Antibody replacements against a Lokiarchaeota nucleotidyltransferase

The target is a polymerase beta nucleotidyltransferase domain-containing protein from a Candidatus Lokiarchaeota archaeon, or possibly one domain of it. The site spans helices, a strand and nearby loops, mixing hydrophobic and charged side chains.

Target sequence: MVDSKGLRSLNDIINQIKEDFSFISENPNILGVFLYGSTIYRAHHHRSDIDVCVVTKYKKLVKAYNYIMENLNRNIHEYDIRFFKGLPLKIQGEIMENGVLVVSKNKYELYEYLFPYRKKYEDWKFKITYCM

Starting antibody Fv: VH: EVQLVESGGDLVKPGGSLKLSCAASGFTVGDYNISWVRQTPDKRLEWVATIIYTIDVSYYPDSVKGRFTISRDNAKNTLYLQMSSLKSEDSAMYYCARNYWRQYHGLGYWGQGTLVTVSA VL: DIVMTQSPSSLTVTAGEKVTMSCTSSQSLSLRRSGNSRLTWYQQKPGQPPKVLIYWGTTRESGVPDRFTGSGSGTDFTLTISSVQAEDLAVYYCQNNKPFSITFGGGTKLELK

Predicted complex (target, then binder):
């Protein structure tokens, strides 16, 4: 819910995402939904985008896109929905390190899927640290 | 303030080519779905291309598929429509339009249009 | 492609009258998990680009007067203006906004006597 100044708590935003994306439990190819970006660290304006990342094992992102667009109908104007595989490595790393996992039917499968990306990110971080 | 400014409309012969530009300000072209829509002299609206930012894929109706290509240059914050094999029925005012929201919803922001006339 | 058919092609009415115009689609525009539809209504005044009036078939866009009402679902949709004002003179378009299959209706022109 929005307070009198148009601000919402992080918990309110998380609960909204849980409700709005609950349908993903019906599709085994959608592994999870993360909240990420600046929303994690401050109260969110109603007109500001809520950055969410969908993790999917579909090889073609158009299949995940169609599934999300067919099923997501609440508060869609508030979301900037991205797909994990299509994001730059640095952003993937930010999601894995600091993102809030909001919806996932099978966390084990999700983290197994993310593992190679985490390794790639850690290798990249090591290179930029030790090449100084 | 969101603004879209089309340019590049011209008089061309059938079979010719033309490239339209849409300069955007007030938003980043890579963060929204953006479309080209044309309005024919009889005031009919016809969608001709969309680029979907979240998956970086472009779509076209059968009437222009293979002849028109939508593209973008994020560094210039500009959208393009490359048109080839132009026909008289392609004559129209061409609008660049952005979805009001990032997902779904209709085309909330439109430019002024650029006129394309295809005649012998 | 999804065909959108609007009727009538034009209406001539007196200020203050109630008007109704229809839009049908060749395929259902229903969203799977709601009563909403992938249907947008536009108003286009002379010399201006189209403006969104109604989205999801029935939801009024912010700033649009209460006299505009979208109704219907599935394949059959209606735009109603409860009491026409002079400023409502325009062409009204419906649009299916399903991904990859965007199409517009032919428009309904609203004129005052």
């Amino acid at each position: 819910m929005v307070d009198s100044k148009g601000l919402r708590s992080l918990n309110d935003i998380i609960n909204q995402i849980k409700e709005d994306f609950s349908f993903i439990s019906e599709n085994p190819n959608i592994l999870g939904v993360f909240l990420y970006g600046s929303t994690i660290y401050r109260a969110h304006h109603h007109r500001s985008d809520i950055d969410v990342c969908v993790v999917t094992k579909y090889k073609k992102l158009v299949k995940a896109y169609n599934y999300i667009m067919e099923n997501l109908n609440r508060n869609i104007h508030e979301y900037d929905i991205r797909f994990f595989k299509g994001l730059p490595l640095k952003i993937q790393g930010e999601i894995m390190e600091n993102g809030v996992l909001v919806v996932s039917k099978n966390k084990y499968e999700l983290y197994e899927y993310l593992f190679p990306y985490r390794k790639k990110y850690e290798d990249w971080k090591f290179k930029i640290t030790y090449c100084m | 303030e969101v603004q879209l400014v089309e340019s590049g409309g011209d008089l061309v012969k059938p079979g010719g080519s033309l490239k339209l530009s849409c300069a955007a300000s007030g938003f980043t072209v890579g963060d929204y779905n953006i479309s080209w829509v044309r309005q024919t002299p009889d005031k009919r609206l016809e969608w001709v291309a969309t680029i979907i930012y979240t998956i970086d894929v472009s779509y076209y109706p059968d009437s222009v598929k293979g002849r028109f290509t939508i593209s973008r240059d994020n560094a210039k914050n500009t959208l393009y429509l490359q048109m080839s094999s132009l026909k008289s029925e392609d004559s129209a005012m061409y609008y660049c339009a952005r979805n009001y929201w990032r997902q779904y919803h209709g085309l909330g922001y439109w430019g002024q249009g650029t006129l394309v006339t295809v005649s012998a | 492609d999804i065909v959108m058919t609007q009727s009538p092609s034009s209406l001539t009415v007196t200020a203050g009258e109630k008007v109704t115009m229809s839009c049908t689609s060749s395929q259902s525009l229903s969203l799977r998990r709601s009563g909403n539809s992938r249907l947008t209504w536009y108003q286009q005044k002379p010399g201006q680009p189209p403006k969104v009036l109604i989205y999801w078939g029935t939801t009024r866009e912010s700033g649009v007067p209460d006299r505009f009402t979208g109704s219907g679902s599935g394949t059959d949709f209606t735009l109603t203006i409860s009491s026409v004002q002079a400023e409502d003179l325009a062409v009204y378009y419906c649009q299916n906004n399903k991904p990859f299959s965007i199409t517009f209706g032919g428009g309904t022109k609203l004129e005052l006597k």

Antibody residues are labelled heavy or light and numbered sequentially along each chain; all others belong to the target. Every structure and effect described here comes from computer prediction, not measurement.

The first design changes heavy glutamine 103, which rests against Met69, Ile76 and Ile81, to asparagine. The modelled interaction is essentially unchanged, so the start remains the working design. The shorter amide loses Ile81 but hydrogen-bonds to the Tyr79 backbone, perhaps an even trade.

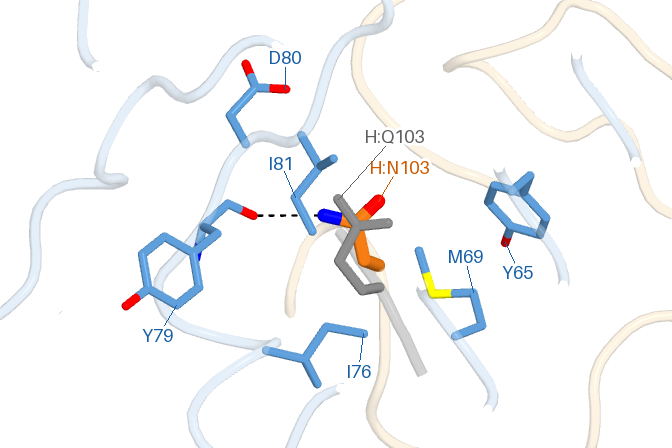
Heavy glutamine 103 (gray) to asparagine (orange), with target residues including Ile76, Tyr79 and Ile81 in blue. Throughout, dashed lines are the polar contacts of just the one model drawn; only those that persist from model to model count as bonds in the text.

Next, heavy tyrosine 104, touching Met69 and Ile76, becomes serine. Predicted strength holds level. Serine reaches only Ile76, suggesting the ring is dispensable.

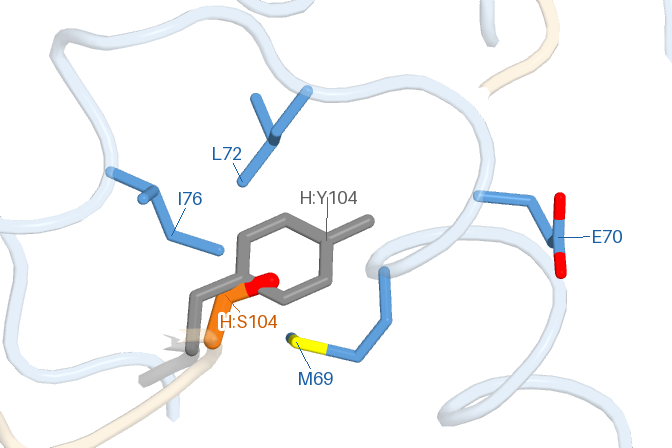
Heavy tyrosine 104 to serine, near Met69 and Ile76.

Three replacements come together: heavy threonine 54 to tryptophan, light serine 34 to leucine and light phenylalanine 100 to methionine. The threonine touches Phe83, the serine has no steady partner, and the phenylalanine covers Val62, Tyr65 and Asn66. The modelled interaction gets far weaker. The antibody cannot be placed reliably; crowding by tryptophan is one possible cause.

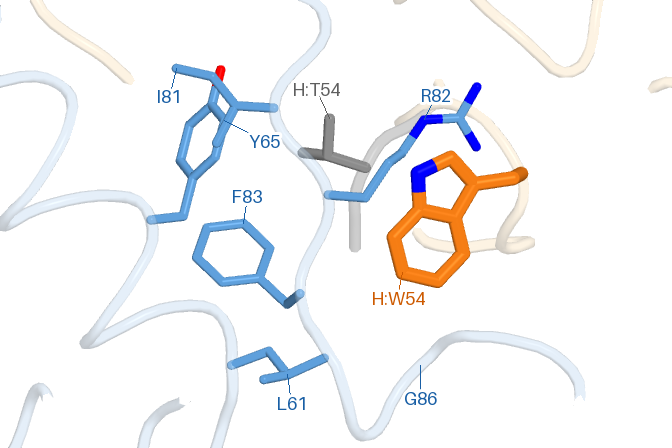
Heavy threonine 54 to tryptophan, overlaid on the earlier pose beside Tyr65 and Phe83.

Light leucine 31, which grazes Met69, Glu70 and Asn73, becomes lysine, while light phenylalanine 100, on Val62, Tyr65 and Asn66, becomes leucine. The prediction hardly moves. Lysine hydrogen-bonds to Asn73 and the Leu72 backbone, but leucine keeps only Tyr65, so polar gains may offset lost packing.

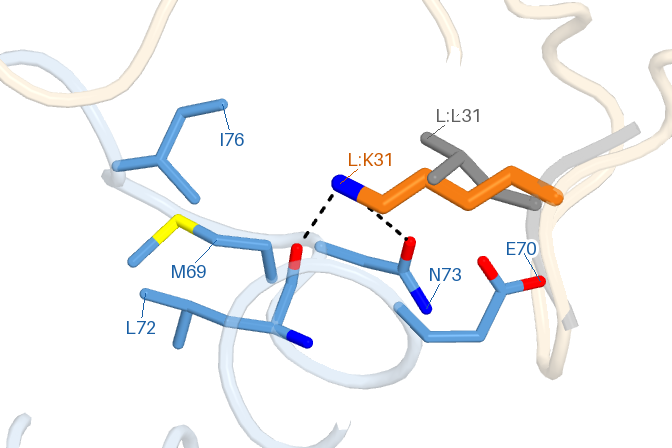
Light leucine 31 to lysine, near Leu72 and Asn73.

Another design pairs heavy isoleucine 52 to threonine with heavy arginine 102 to lysine. The isoleucine lies on Tyr65, and the arginine forms salt bridges with Asp49 and Asp80. The modelled interaction weakens. Threonine loses Tyr65, and lysine, lacking arginine's broad charged group, bridges only to Asp80. Either loss could be responsible.

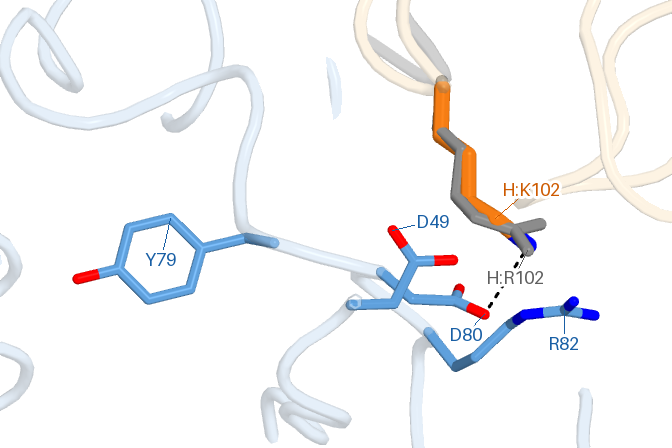
Heavy arginine 102 to lysine, near Asp49 and Asp80.

Heavy glutamine 103, against Met69, Ile76 and Ile81, now becomes leucine. Modelled strength is about the same. Leucine keeps those partners, suggesting a similarly sized nonpolar side chain can do the packing.

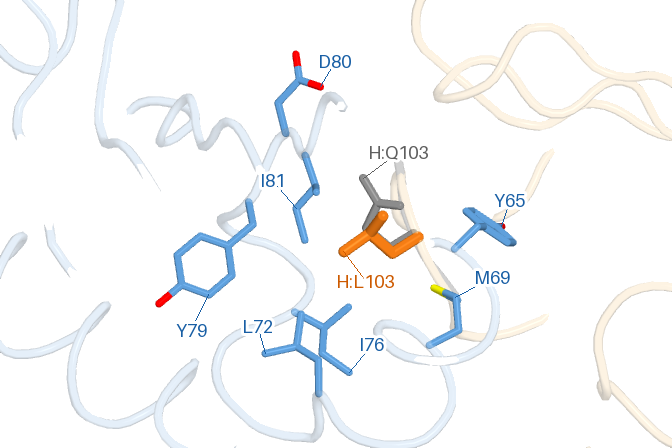
Heavy glutamine 103 to leucine, among Met69, Ile76 and Ile81.

The next design takes heavy isoleucine 55 to valine, heavy arginine 102 to proline and light phenylalanine 100 to valine. The isoleucine nestles among Leu61, Val62, Tyr65 and Phe83, partly sharing the phenylalanine's patch, while the arginine holds Asp49 and Asp80. A much weaker modelled interaction results, with no dependable pose. Proline removes the charge and constrains the loop, making it a plausible but unproven culprit.

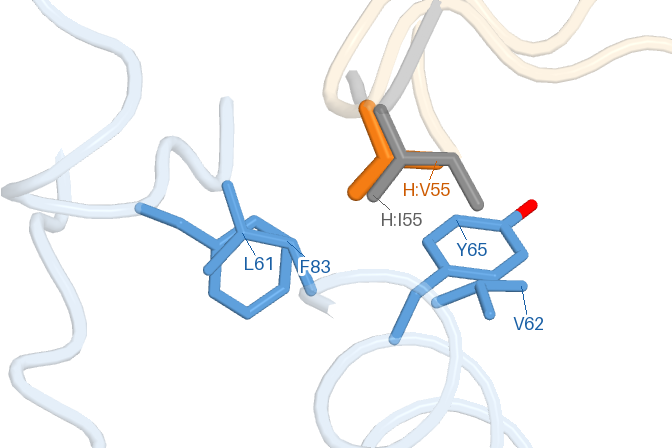
Heavy isoleucine 55 to valine, among Leu61, Val62, Tyr65 and Phe83.

Heavy threonine 54, on Phe83, changes alone to asparagine. The modelled interaction gets stronger, and this becomes the working design. Asparagine leans on Tyr65 and hydrogen-bonds to the Ile81 backbone, probably because its amide reaches farther than threonine's hydroxyl.

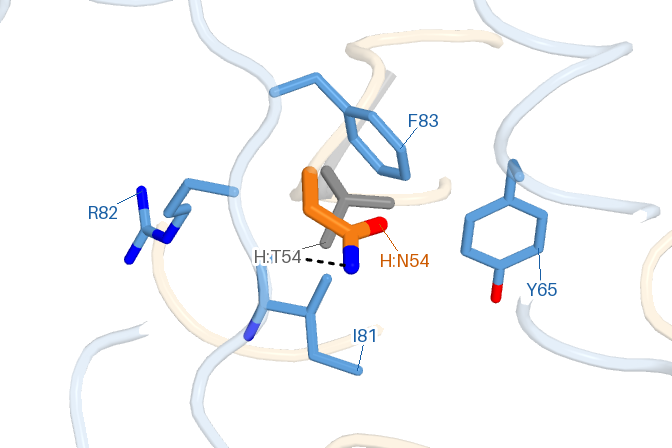
Heavy threonine 54 to asparagine, near Tyr65, Ile81 and Phe83.

Then come heavy isoleucine 55 to arginine, light arginine 38 to lysine and light phenylalanine 100 to leucine. Both hydrophobic residues touch Val62 and Tyr65; light Arg38 meets Glu70 and the Met69 backbone. The predicted interaction weakens sharply. No trustworthy pose emerges, though pushing a charge into the hydrophobic patch around heavy 55 is likely costly.

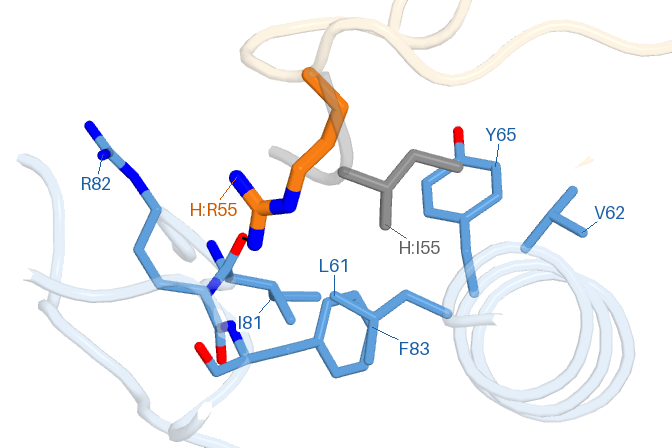
Heavy isoleucine 55 to arginine, near Leu61, Val62 and Phe83.

Heavy asparagine 54, on Tyr65 and Ile81, returns to threonine. Alongside it, heavy tyrosine 104, contacting Met69, Leu72 and Ile76, becomes proline, and light arginine 32, on Asn71, becomes lysine. The modelled interaction is comparable, and the working design stays. Threonine regains Phe83, proline keeps Met69 and lysine engages Glu70. A new hydrogen bond from heavy Gln103 to the Tyr79 backbone may help offset those lost.

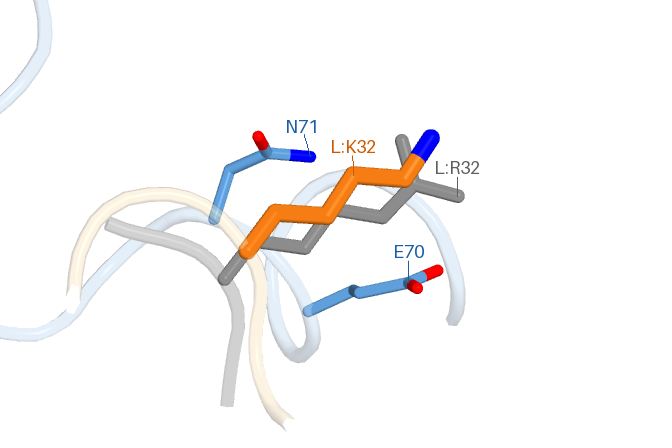
Light arginine 32 to lysine, beside Glu70 and Asn71.

Heavy glutamine 103, now resting on Met69, becomes serine, and light serine 34, now touching Asn73, becomes threonine. The modelled interaction gets much weaker. Threonine keeps Asn73, while the new serine touches Ile76 instead of Met69. Since asparagine and leucine are tolerated at heavy 103, serine may be too small, though the light replacement could contribute.

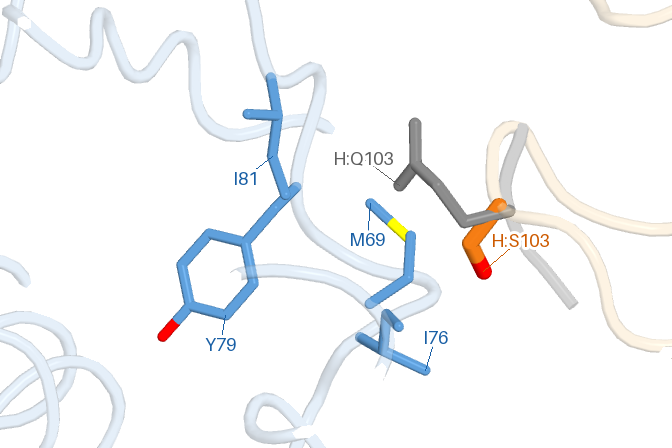
Heavy glutamine 103 to serine, near Met69 and Ile76.

Heavy valine 57, without a steady contact, becomes alanine, and light phenylalanine 100, over Val62, Tyr65 and Asn66, becomes valine. This strengthens the modelled interaction, and both join the working design. Alanine also lacks a partner, valine only skims the patch, and heavy Gln103 gains a hydrogen bond to the Tyr79 backbone. The replaced residues' own contacts do not explain the gain.

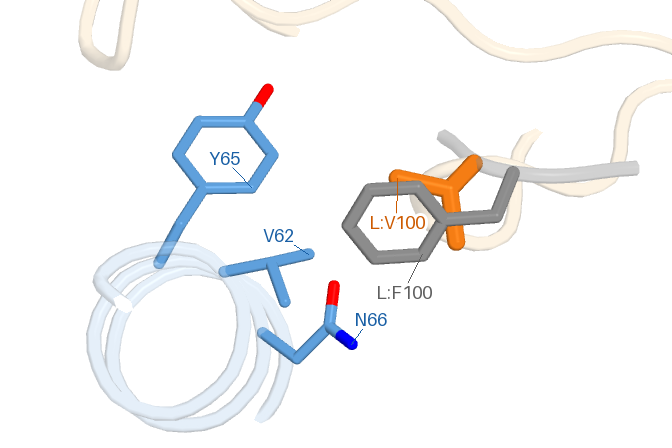
Light phenylalanine 100 to valine, near Val62, Tyr65 and Asn66.

Heavy tyrosine 53, which hydrogen-bonds to Asp80 and lies against it and Arg82, becomes serine. Predicted strength falls steeply. Serine offers only a backbone hydrogen bond to Arg82, heavy Asp31 loses its salt bridge to Arg82, and heavy Asn54 leaves Phe83. The ring seems to brace its neighbours as well.

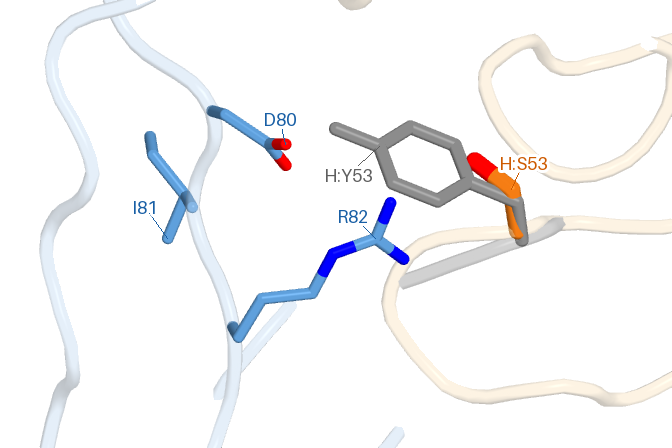
Heavy tyrosine 53 to serine, beside Asp80 and Arg82.

Another design combines heavy asparagine 54 to alanine, heavy tyrosine 59 to phenylalanine and heavy tyrosine 104 to glycine. The asparagine contacts Tyr65, Phe83 and the Ile81 backbone; the tyrosines touch Val62 and Ile76, respectively. The modelled interaction grows stronger, and all three are kept. Alanine retains Tyr65 and Phe83 without the hydrogen bond, phenylalanine retains Val62, and glycine makes no steady contact. Heavy Gln103 reaches Ile76, perhaps using the freed room, but no single replacement can be credited.

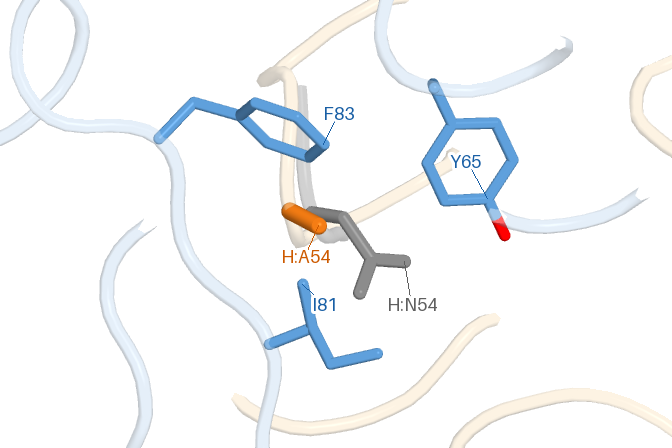
Heavy asparagine 54 to alanine, near Tyr65, Ile81 and Phe83.

That design is the best overall, with a far stronger predicted interaction than the start. It carries heavy Ala54, Ala57, Phe59 and Gly104, plus light Val100.

Final sequence: VH: EVQLVESGGDLVKPGGSLKLSCAASGFTVGDYNISWVRQTPDKRLEWVATIIYAIDASFYPDSVKGRFTISRDNAKNTLYLQMSSLKSEDSAMYYCARNYWRQGHGLGYWGQGTLVTVSA VL: DIVMTQSPSSLTVTAGEKVTMSCTSSQSLSLRRSGNSRLTWYQQKPGQPPKVLIYWGTTRESGVPDRFTGSGSGTDFTLTISSVQAEDLAVYYCQNNKPVSITFGGGTKLELK

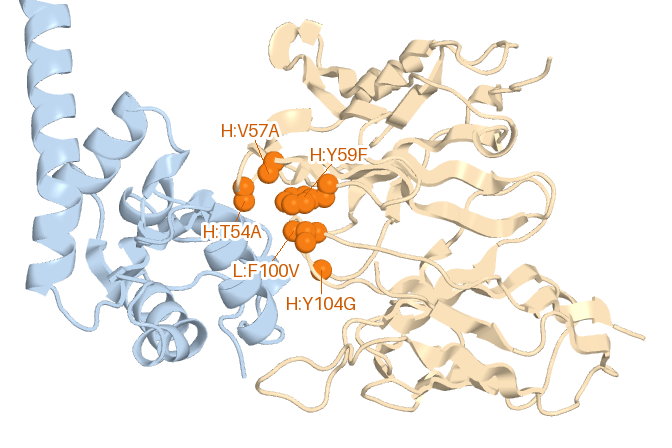
The final complex, with the target pale blue, the antibody pale orange and changed side chains as orange spheres.

The predictions favor an antibody that covers both the hydrophobic patch around Tyr65 and the charged cluster of Asp49, Asp80 and Arg82. The clearest case is for tyrosine at heavy 53. Combined replacements also point to isoleucines at heavy 52 and 55 for the patch, and arginine at heavy 102 for the aspartates. Light Arg33 pairs with Glu26, though its importance is untested.

Elsewhere, the predictions favor a compact residue at heavy 54 and a medium-sized one at heavy 103, while neither heavy 104 nor light 100 needs a ring. They argue against serine at heavy 53 and, less certainly, against bulk at heavy 54, charge at heavy 55, proline at heavy 102 and serine at heavy 103.